The target is an HTH marR-type domain-containing protein from Corynebacterium.

Target sequence: MQETKISLEGAPAASNDASEAPVILRSLLLSMKSCFDMVADTGESHEITPDEWLILDALRKHDGMTMSQLRQNTLSAGSSLTRAVDRMVSRSLVFREVGQADRRQVFVHISDLGRSYHDAMNGDLLILEQAIRDQFSNEDIAPHTFQALLEGIASLKH

Starting minibinder sequence: SFIEYIEETEEDFLDYMAYRAREEGKDPYKLSLEEFLDFMKEFYSDALEEEENGEEALEELEEYGEELYYEFYNQ

Backbone model:
Amino acid sequence: MQETKISLEGAPAASNDASEAPVILRSLLLSMKSCFDMVADTGESHEITPDEWLILDALRKHDGMTMSQLRQNTLSAGSSLTRAVDRMVSRSLVFREVGQADRRQVFVHISDLGRSYHDAMNGDLLILEQAIRDQFSNEDIAPHTFQALLEGIASLKH
Amino acid sequence: SFIEYIEETEEDFLDYMAYRAREEGKDPYKLSLEEFLDFMKEFYSDALEEEENGEEALEELEEYGEELYYEFYNQ
Repeated sequence: MQETKISLEGAPAASNDASEAPVILRSLLLSMKSCFDMVADTGESHEITPDEWLILDALRKHDGMTMSQLRQNTLSAGSSLTRAVDRMVSRSLVFREVGQADRRQVFVHISDLGRSYHDAMNGDLLILEQAIRDQFSNEDIAPHTFQALLEGIASLKH
Repeated sequence: SFIEYIEETEEDFLDYMAYRAREEGKDPYKLSLEEFLDFMKEFYSDALEEEENGEEALEELEEYGEELYYEFYNQ
């Protein structure tokens, strides 16, 4: 078929790959899928999904969160997040606390049992974390630099 | 804006609604539209009072709330 548009730019494929073939975005999506699957596989023996682990992880880092704060730290939103928290409450992994000054505020907290589940799963996830870090040593990329780039990409949604 | 505030706090409202529905002995996943909107007006009552045009704000809330209701319950 016609190659005219490629010829008109005359540019090396690299200069236009992002506009016609967004290779960075594709690689990120496939990497995220692989990481999601690895976390999901790890979580099967812990009976914790990737999203539930993210909820526990967020709550371990920050005392009590509203649902809008959890949304910013997890894969779920809307009804899916509400249902996920409901399931975790029924399993005693998290609990709700109503604000004393404003009963319209509801905070989610991690329980002692939730901390135990998070610790156990994190132990297994550190193996995966090390495998990811080993990829960086082959490319001479500092882990903090990579994490900062990912955070920058996440903020582009705003 | 008022709509942006509702969008930013939507999950907080849904969690509040689920908690309140259970307090009243109701299933939060089986509310009528009227019940759902009543909880929404309850949750956003202070924000509604701060709006210059309360009637317009209430209309916006009800329109957004109805869309959210069908989105939430048609899964």

Every structure and every effect on binding described here comes from computation, not from experiment.

## Candidate 1: E8N

Does the binder need a negative charge at position 8, in its first helix?

Prediction: E8N leaves binding about the same. E8 hydrogen bonds to target R71 through its backbone, whereas N8 only grazes target S68 and R71. Neither the charge nor that bond seems to count for much, and the starting design remains the parent sequence.

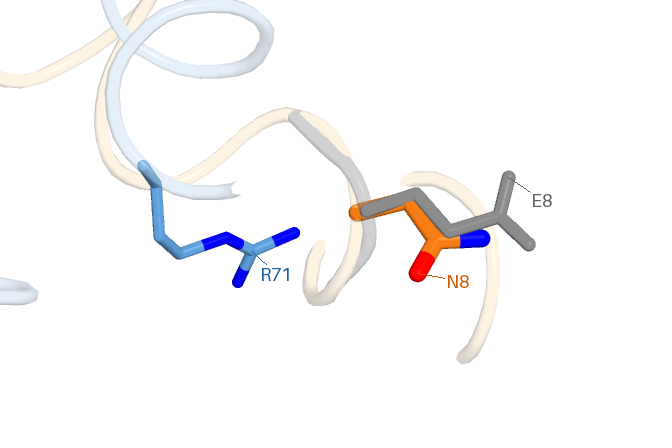
E8N beside target R71, with the old side chain in gray, the new one in orange and the target in blue. These views use one predicted model apiece and draw its polar contacts as dashes; the description keeps to bonds found in a majority of the models.

## Candidate 2: E7A

What if the neighboring glutamate is trimmed to alanine?

Prediction: Binding is essentially unchanged by E7A. A backbone hydrogen bond to target R71 gives way to a glancing contact, so this link also looks dispensable. The parent sequence keeps E7.

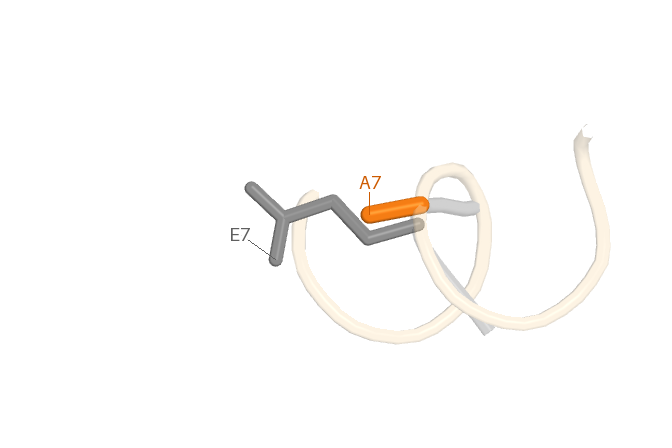
E7A, with no target residue near enough to show.

## Candidate 3: L14Y

How does tyrosine compare with leucine midway along the first helix?

Prediction: L14Y is predicted to improve binding greatly. L14 rests against target G78 alone, while Y14 extends across G78, S79 and T82. Glycine leaves its backbone exposed, and a broad ring may cover such a surface well.

Elsewhere, binder D15 and Y29 gain packing against target V106 and D86 respectively, and binder Y19 hydrogen bonds to target R103, although binder R22 loses its salt bridge to target D86. Y14 joins the parent sequence.

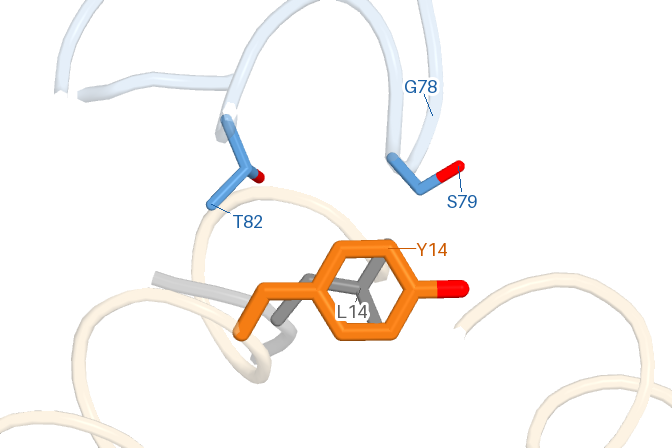
L14Y with target G78, S79 and T82.

## Candidate 4: A18I

One helical turn along, what does isoleucine do in place of alanine?

Prediction: A18I is predicted to improve binding. A18 has no lasting contact with the target, but I18 reaches target D86, and the salt bridge from binder R22 to that aspartate returns. The larger side chain plausibly fills space that alanine leaves empty. The substitution is carried forward.

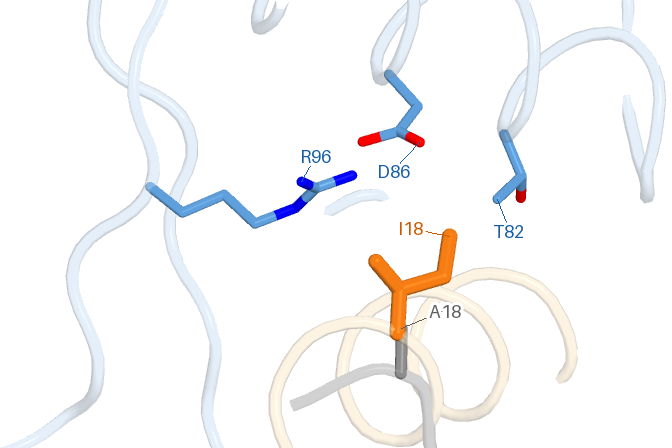
A18I with target T82, D86 and R96.

## Candidate 5: Y14V

What happens when binder position 14 becomes valine?

Prediction: Y14V is predicted to impair binding severely. Valine keeps the contact with target T82 but gives up G78 and S79. Binder E11 also loses its packing against target M67, as does binder D15 against target V106. Short reach and valine's weak preference for helices may both contribute. Y14 stays.

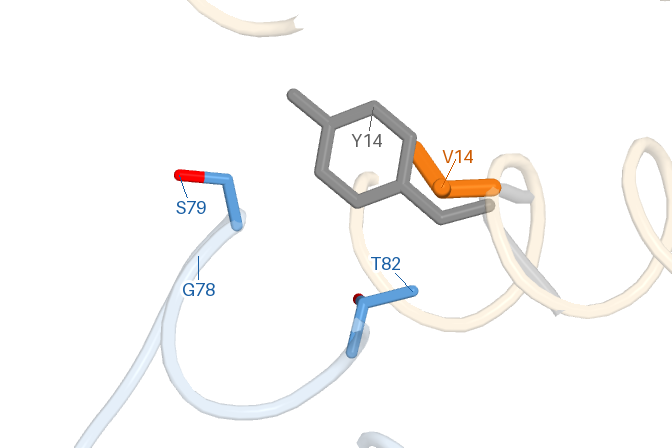
Y14V with target G78, S79 and T82.

## Candidate 6: Q75K

Does a lysine at the binder's C-terminus make a difference?

Prediction: With Q75K, binding holds about level. Q75 hydrogen bonds to target S79, while K75 finds no stable partner, and binder D15 slips away from target V106. A bond made by an exposed chain end may be worth little, since water can replace it. The substitution is not kept.

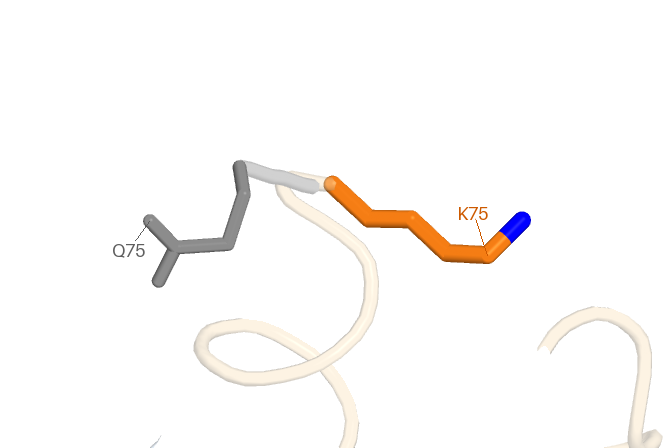
Q75K, with the old binder overlaid on the new pose and no target residue close enough to draw.

## Candidate 7: D46S

What comes of swapping an aspartate for serine in the second helix?

Prediction: D46S has little effect on binding. The salt bridge to target R104 becomes a hydrogen bond to the same arginine, and binder D15 loses contact with target V106. A neutral polar partner appears to serve about as well as a charged one here. The parent sequence retains D46.

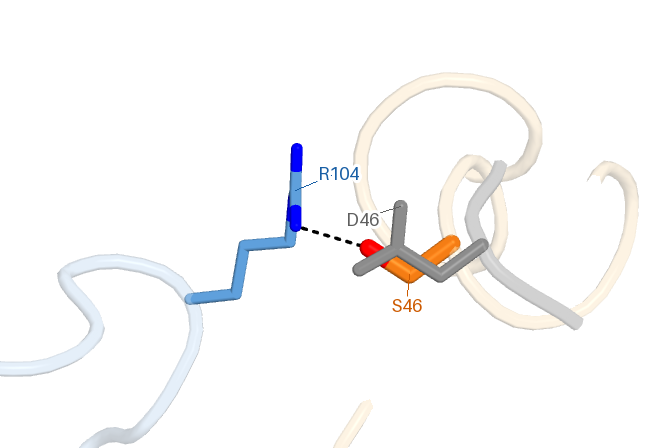
D46S with target R104.

## Candidate 8: I6L/E8N/Y14L

How does the first helix fare with leucines at positions 6 and 14 and asparagine at 8?

Prediction: Together, I6L/E8N/Y14L are predicted to improve binding. Position 6 has no consistent target contact before or after. N8 keeps a backbone hydrogen bond to target R71 but drops the one E8 makes to S68 in this parent sequence, and L14 retains only target T82 from the tyrosine's footprint. New packing appears farther away, between binder Y16, Y19 and F72 and target V106, R96 and R83 respectively, while binder D15 leaves V106.

The binder may be settling differently against the target, but no single substitution can take the credit. All three enter the parent sequence, returning position 14 to its original leucine.

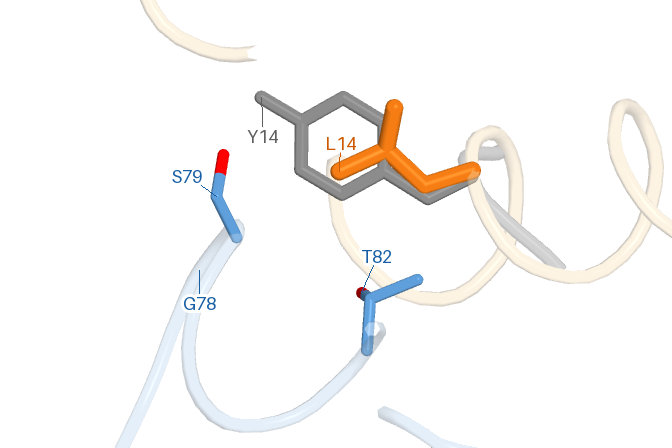
Y14L with target G78, S79 and T82.

## Candidate 9: I3L

Does side-chain branching matter near the binder's N-terminus?

Prediction: No real change in binding follows from I3L. Neither isomer engages the target steadily from this end of the first helix, which fits the outcome. I3 remains.

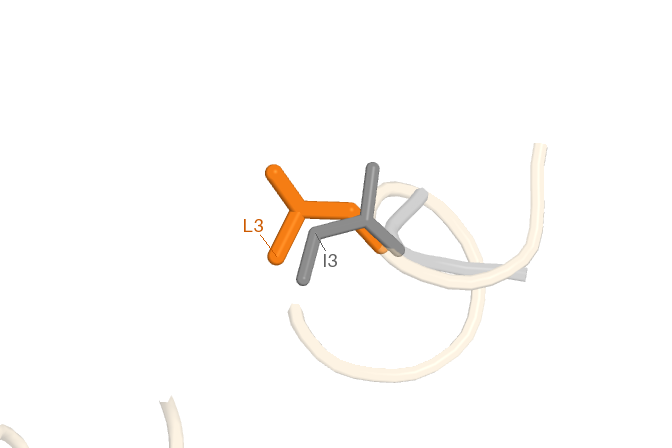
I3L, with no target residue within drawing range.

## Candidate 10: D15Q/Y16D/R22M

What if the first helix loses its charges at positions 15 and 22 and gains an acid at 16?

Prediction: D15Q/Y16D/R22M is predicted to impair binding sharply. In the parent sequence, D15 lies against target M67 and forms a salt bridge with R96, Y16 covers target R104 and V106, and R22 pairs with target D86. The candidate cannot be placed reliably on the target, so its new contacts are unknown. Removing salt bridges and aromatic packing at once may be too much, though the blame cannot be divided. None of these substitutions is kept.

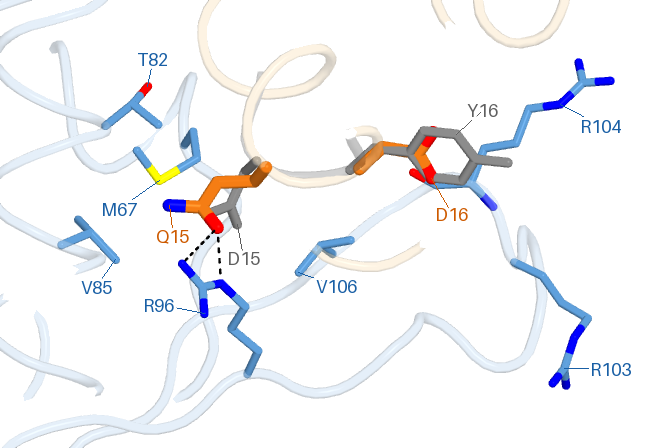
D15Q and Y16D with target residues including M67, R96, R104 and V106.

## Candidate 11: D15M/E42D/E50R

How does methionine at binder position 15 work alongside a shorter acid and a charge reversal in the second helix?

Prediction: Binding stays much the same with D15M/E42D/E50R. M15 gives up the salt bridge to target R96 but still lies against M67 and R96, and adds V85 and V106. Binder Y16 and Y19 lose their respective contacts with target V106 and R96, so gains and losses may cancel.

D42 makes a backbone hydrogen bond to target R104, which E42 only brushes, and position 50 stays out of the interface. The parent sequence is unchanged.

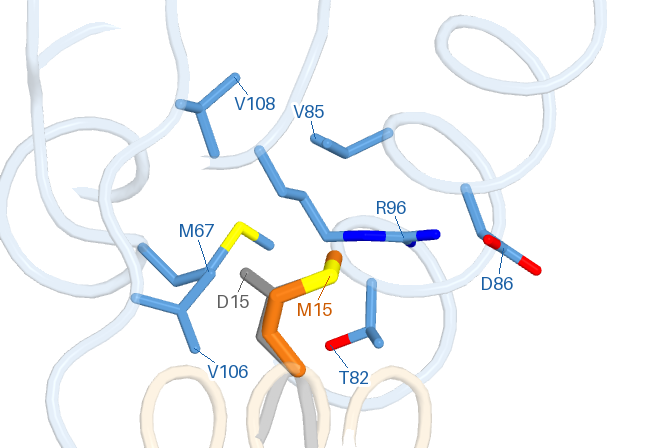
D15M with target residues including M67, V85, R96 and V106.

## Candidate 12: D15M/L48I/E56L

And if that methionine comes with L48I in the second helix and E56L in the third?

Prediction: D15M/L48I/E56L is roughly neutral for binding. M15 makes the same trade of salt bridge for nonpolar packing, with the same losses at binder Y16 and Y19. Positions 48 and 56 have no steady hold on the target in either form, and binder S45 loses its hydrogen bond to target R104. This candidate is set aside.

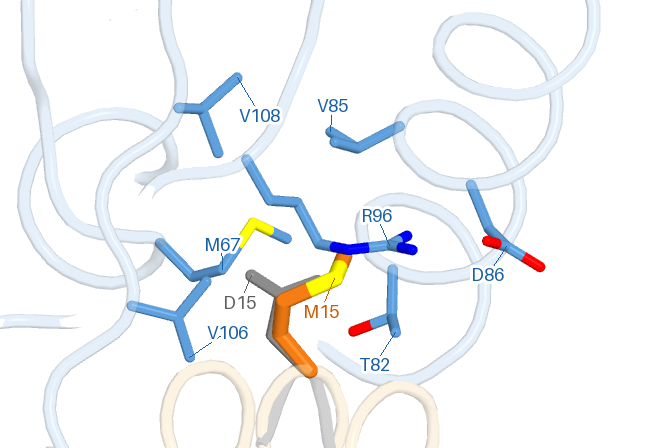
D15M in this combination, among target residues including M67, V85, R96 and V106.

## Candidate 13: D15M

What does the methionine do by itself?

Prediction: D15M alone leaves binding about where it is. M15 again touches target M67, V85, R96 and V106. Binder Y19 gains a hydrogen bond to target R103, while binder Y16, Y19 and Y29 each shed some packing. This patch of the target offers both a charge and nonpolar surface, which may be why aspartate and methionine do similarly well. D15 is retained.

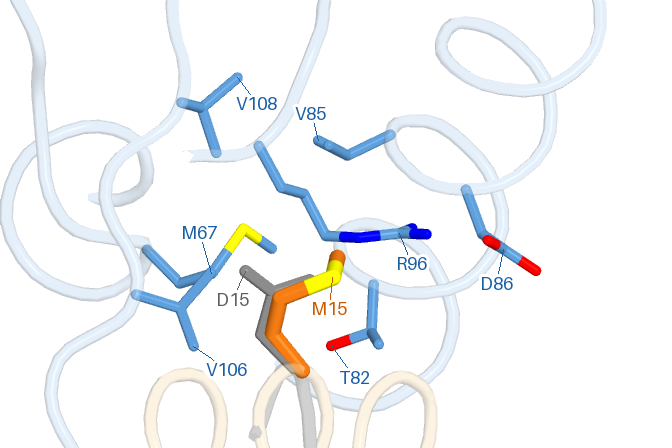
D15M alone, with target residues including M67, V85, R96 and V106.

## Candidate 14: F72K

What is the effect of lysine in place of a phenylalanine late in the third helix?

Prediction: F72K is predicted to impair binding by a wide margin. F72 spreads over target S79, T82 and R83 and makes a backbone hydrogen bond to R83, whereas K72 keeps only S79. Lysine lacks the ring's flat face, and its charge may be unwelcome near the arginine.

Binder N8 also loses its bond to target R71, and binder D12 its packing against target S68. New contacts from binder I18 to target R96 and binder E23 to target R103 evidently do not compensate. F72 stays.

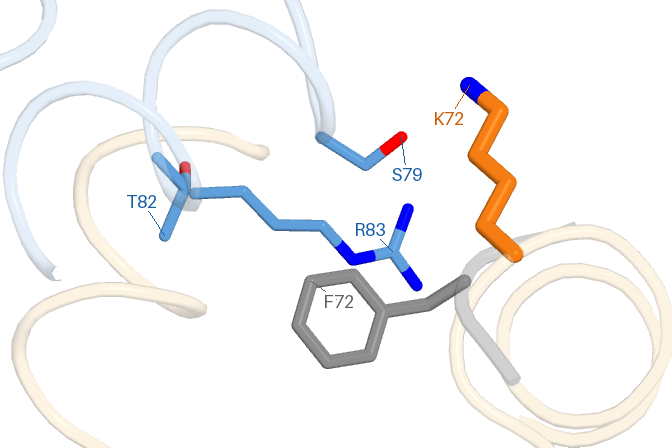
F72K with target S79, T82 and R83.

## Candidate 15: N8E/Y16W/I18Y

What follows when the first helix regains E8 and takes larger, aromatic side chains at 16 and 18?

Prediction: The combination N8E/Y16W/I18Y is predicted to impair binding heavily. E8 lacks the backbone bond from N8 to target R71, and W16 keeps target R104 but loses V106. Y18 adds a hydrogen bond to target D86 and packing against R96, yet binder R22 loses its salt bridge to that aspartate and binder Y19 its contact with that arginine. Binder F72 also stops packing against target R83.

The bulkier rings may crowd out their neighbors, but the individual effects cannot be separated. The parent sequence stands.

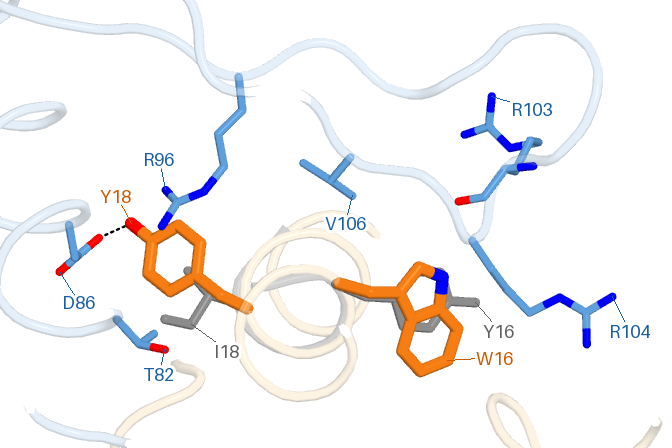
Y16W and I18Y with target residues including D86, R96, R104 and V106.

## Candidate 16: I18M

How does a flexible methionine compare with isoleucine at binder position 18?

Prediction: I18M is predicted to impair binding. M18 keeps target D86 and adds T82, and binder E23 gains a salt bridge to target R103, so the contacts do not explain the result. One possibility is that methionine gives up more freedom of motion on binding than isoleucine does. I18 is kept.

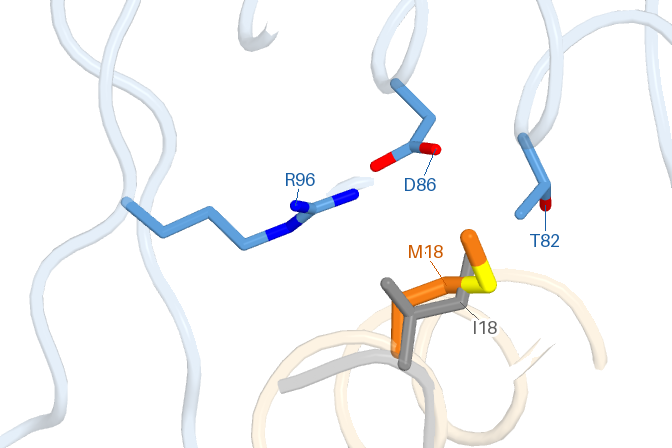
I18M with target T82, D86 and R96.

## Candidate 17: K30S

Does the lysine in the loop after the first helix play a part?

Prediction: K30S makes no appreciable difference to binding. Although adjacent binder Y29 meets the target, neither lysine nor serine at position 30 does so consistently. K30 remains.

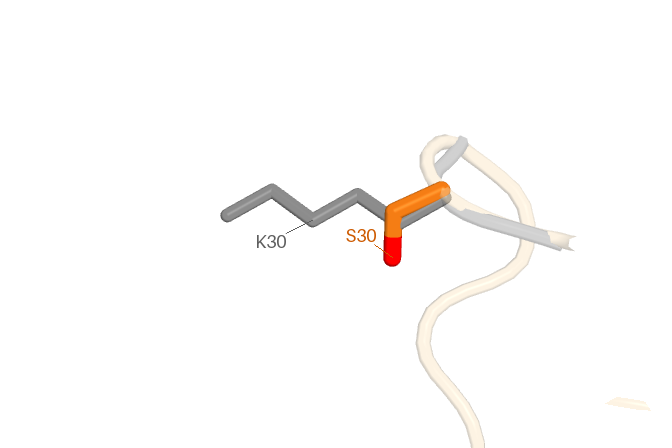
K30S, with no target residue close enough to appear.

## Candidate 18: D38N

What if an aspartate in the second helix becomes its neutral amide?

Prediction: Binding is about the same after D38N. Neither side chain makes a lasting contact with the target, so this charge seems incidental to the interface. The substitution is not carried forward.

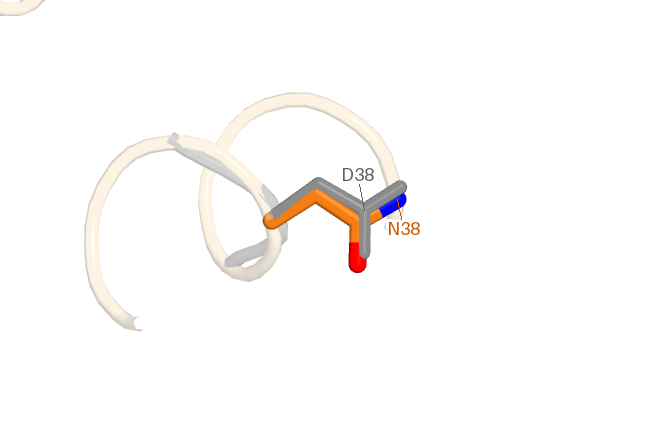
D38N, with no target residue near enough to draw.

## What this target wants from a binder

The best design overall is candidate 8: SFIEYLENTEEDFLDYMIYRAREEGKDPYKLSLEEFLDFMKEFYSDALEEEENGEEALEELEEYGEELYYEFYNQ

It differs from the start by I6L/E8N/A18I, which together are predicted to improve binding greatly, and its interface is modelled with confidence.

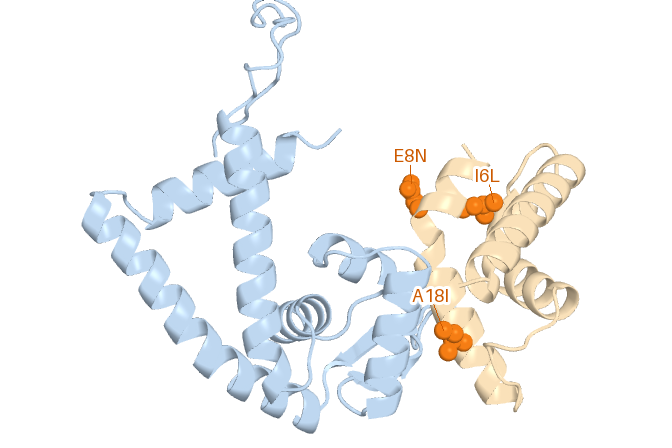
The whole final complex, with the target in pale blue, the binder in pale orange and side chains that differ from the start as orange spheres.

The predictions favor a first helix that combines polar contacts with close packing. Binder E11 pairs with target R71 and hydrogen bonds to the backbone of G78, while binder D12 bonds to the backbone of target M67 and S68. Binder Y16 lies against target R104 and V106, binder Y19 against target R96 and V98, and binder R22 and Y29 both engage target D86. None of these is substituted alone, so their importance is inferred mainly from the modelled contacts.

The clearest preferences are at binder positions 14, 18 and 72. At 14, beside target T82, both leucine and tyrosine appear in favored designs, while valine does poorly. L14 in the final design touches the same target residue as V14, so shape or helix preference may be the difference. At 18, isoleucine against target D86 is favored over alanine and methionine. At 72, phenylalanine across target S79, T82 and R83 is strongly favored over lysine.

There is more freedom at binder position 15, which accepts aspartate or methionine, and at 46, where aspartate or serine can meet target R104. Single substitutions at binder positions 3, 7, 8, 30, 38 and 75 barely move predicted binding. Beyond valine at 14, methionine at 18 and lysine at 72, the predictions argue against rearranging the charges at 15, 16 and 22 together, and against the combination that puts bulkier rings at 16 and 18, even though it brings new contacts.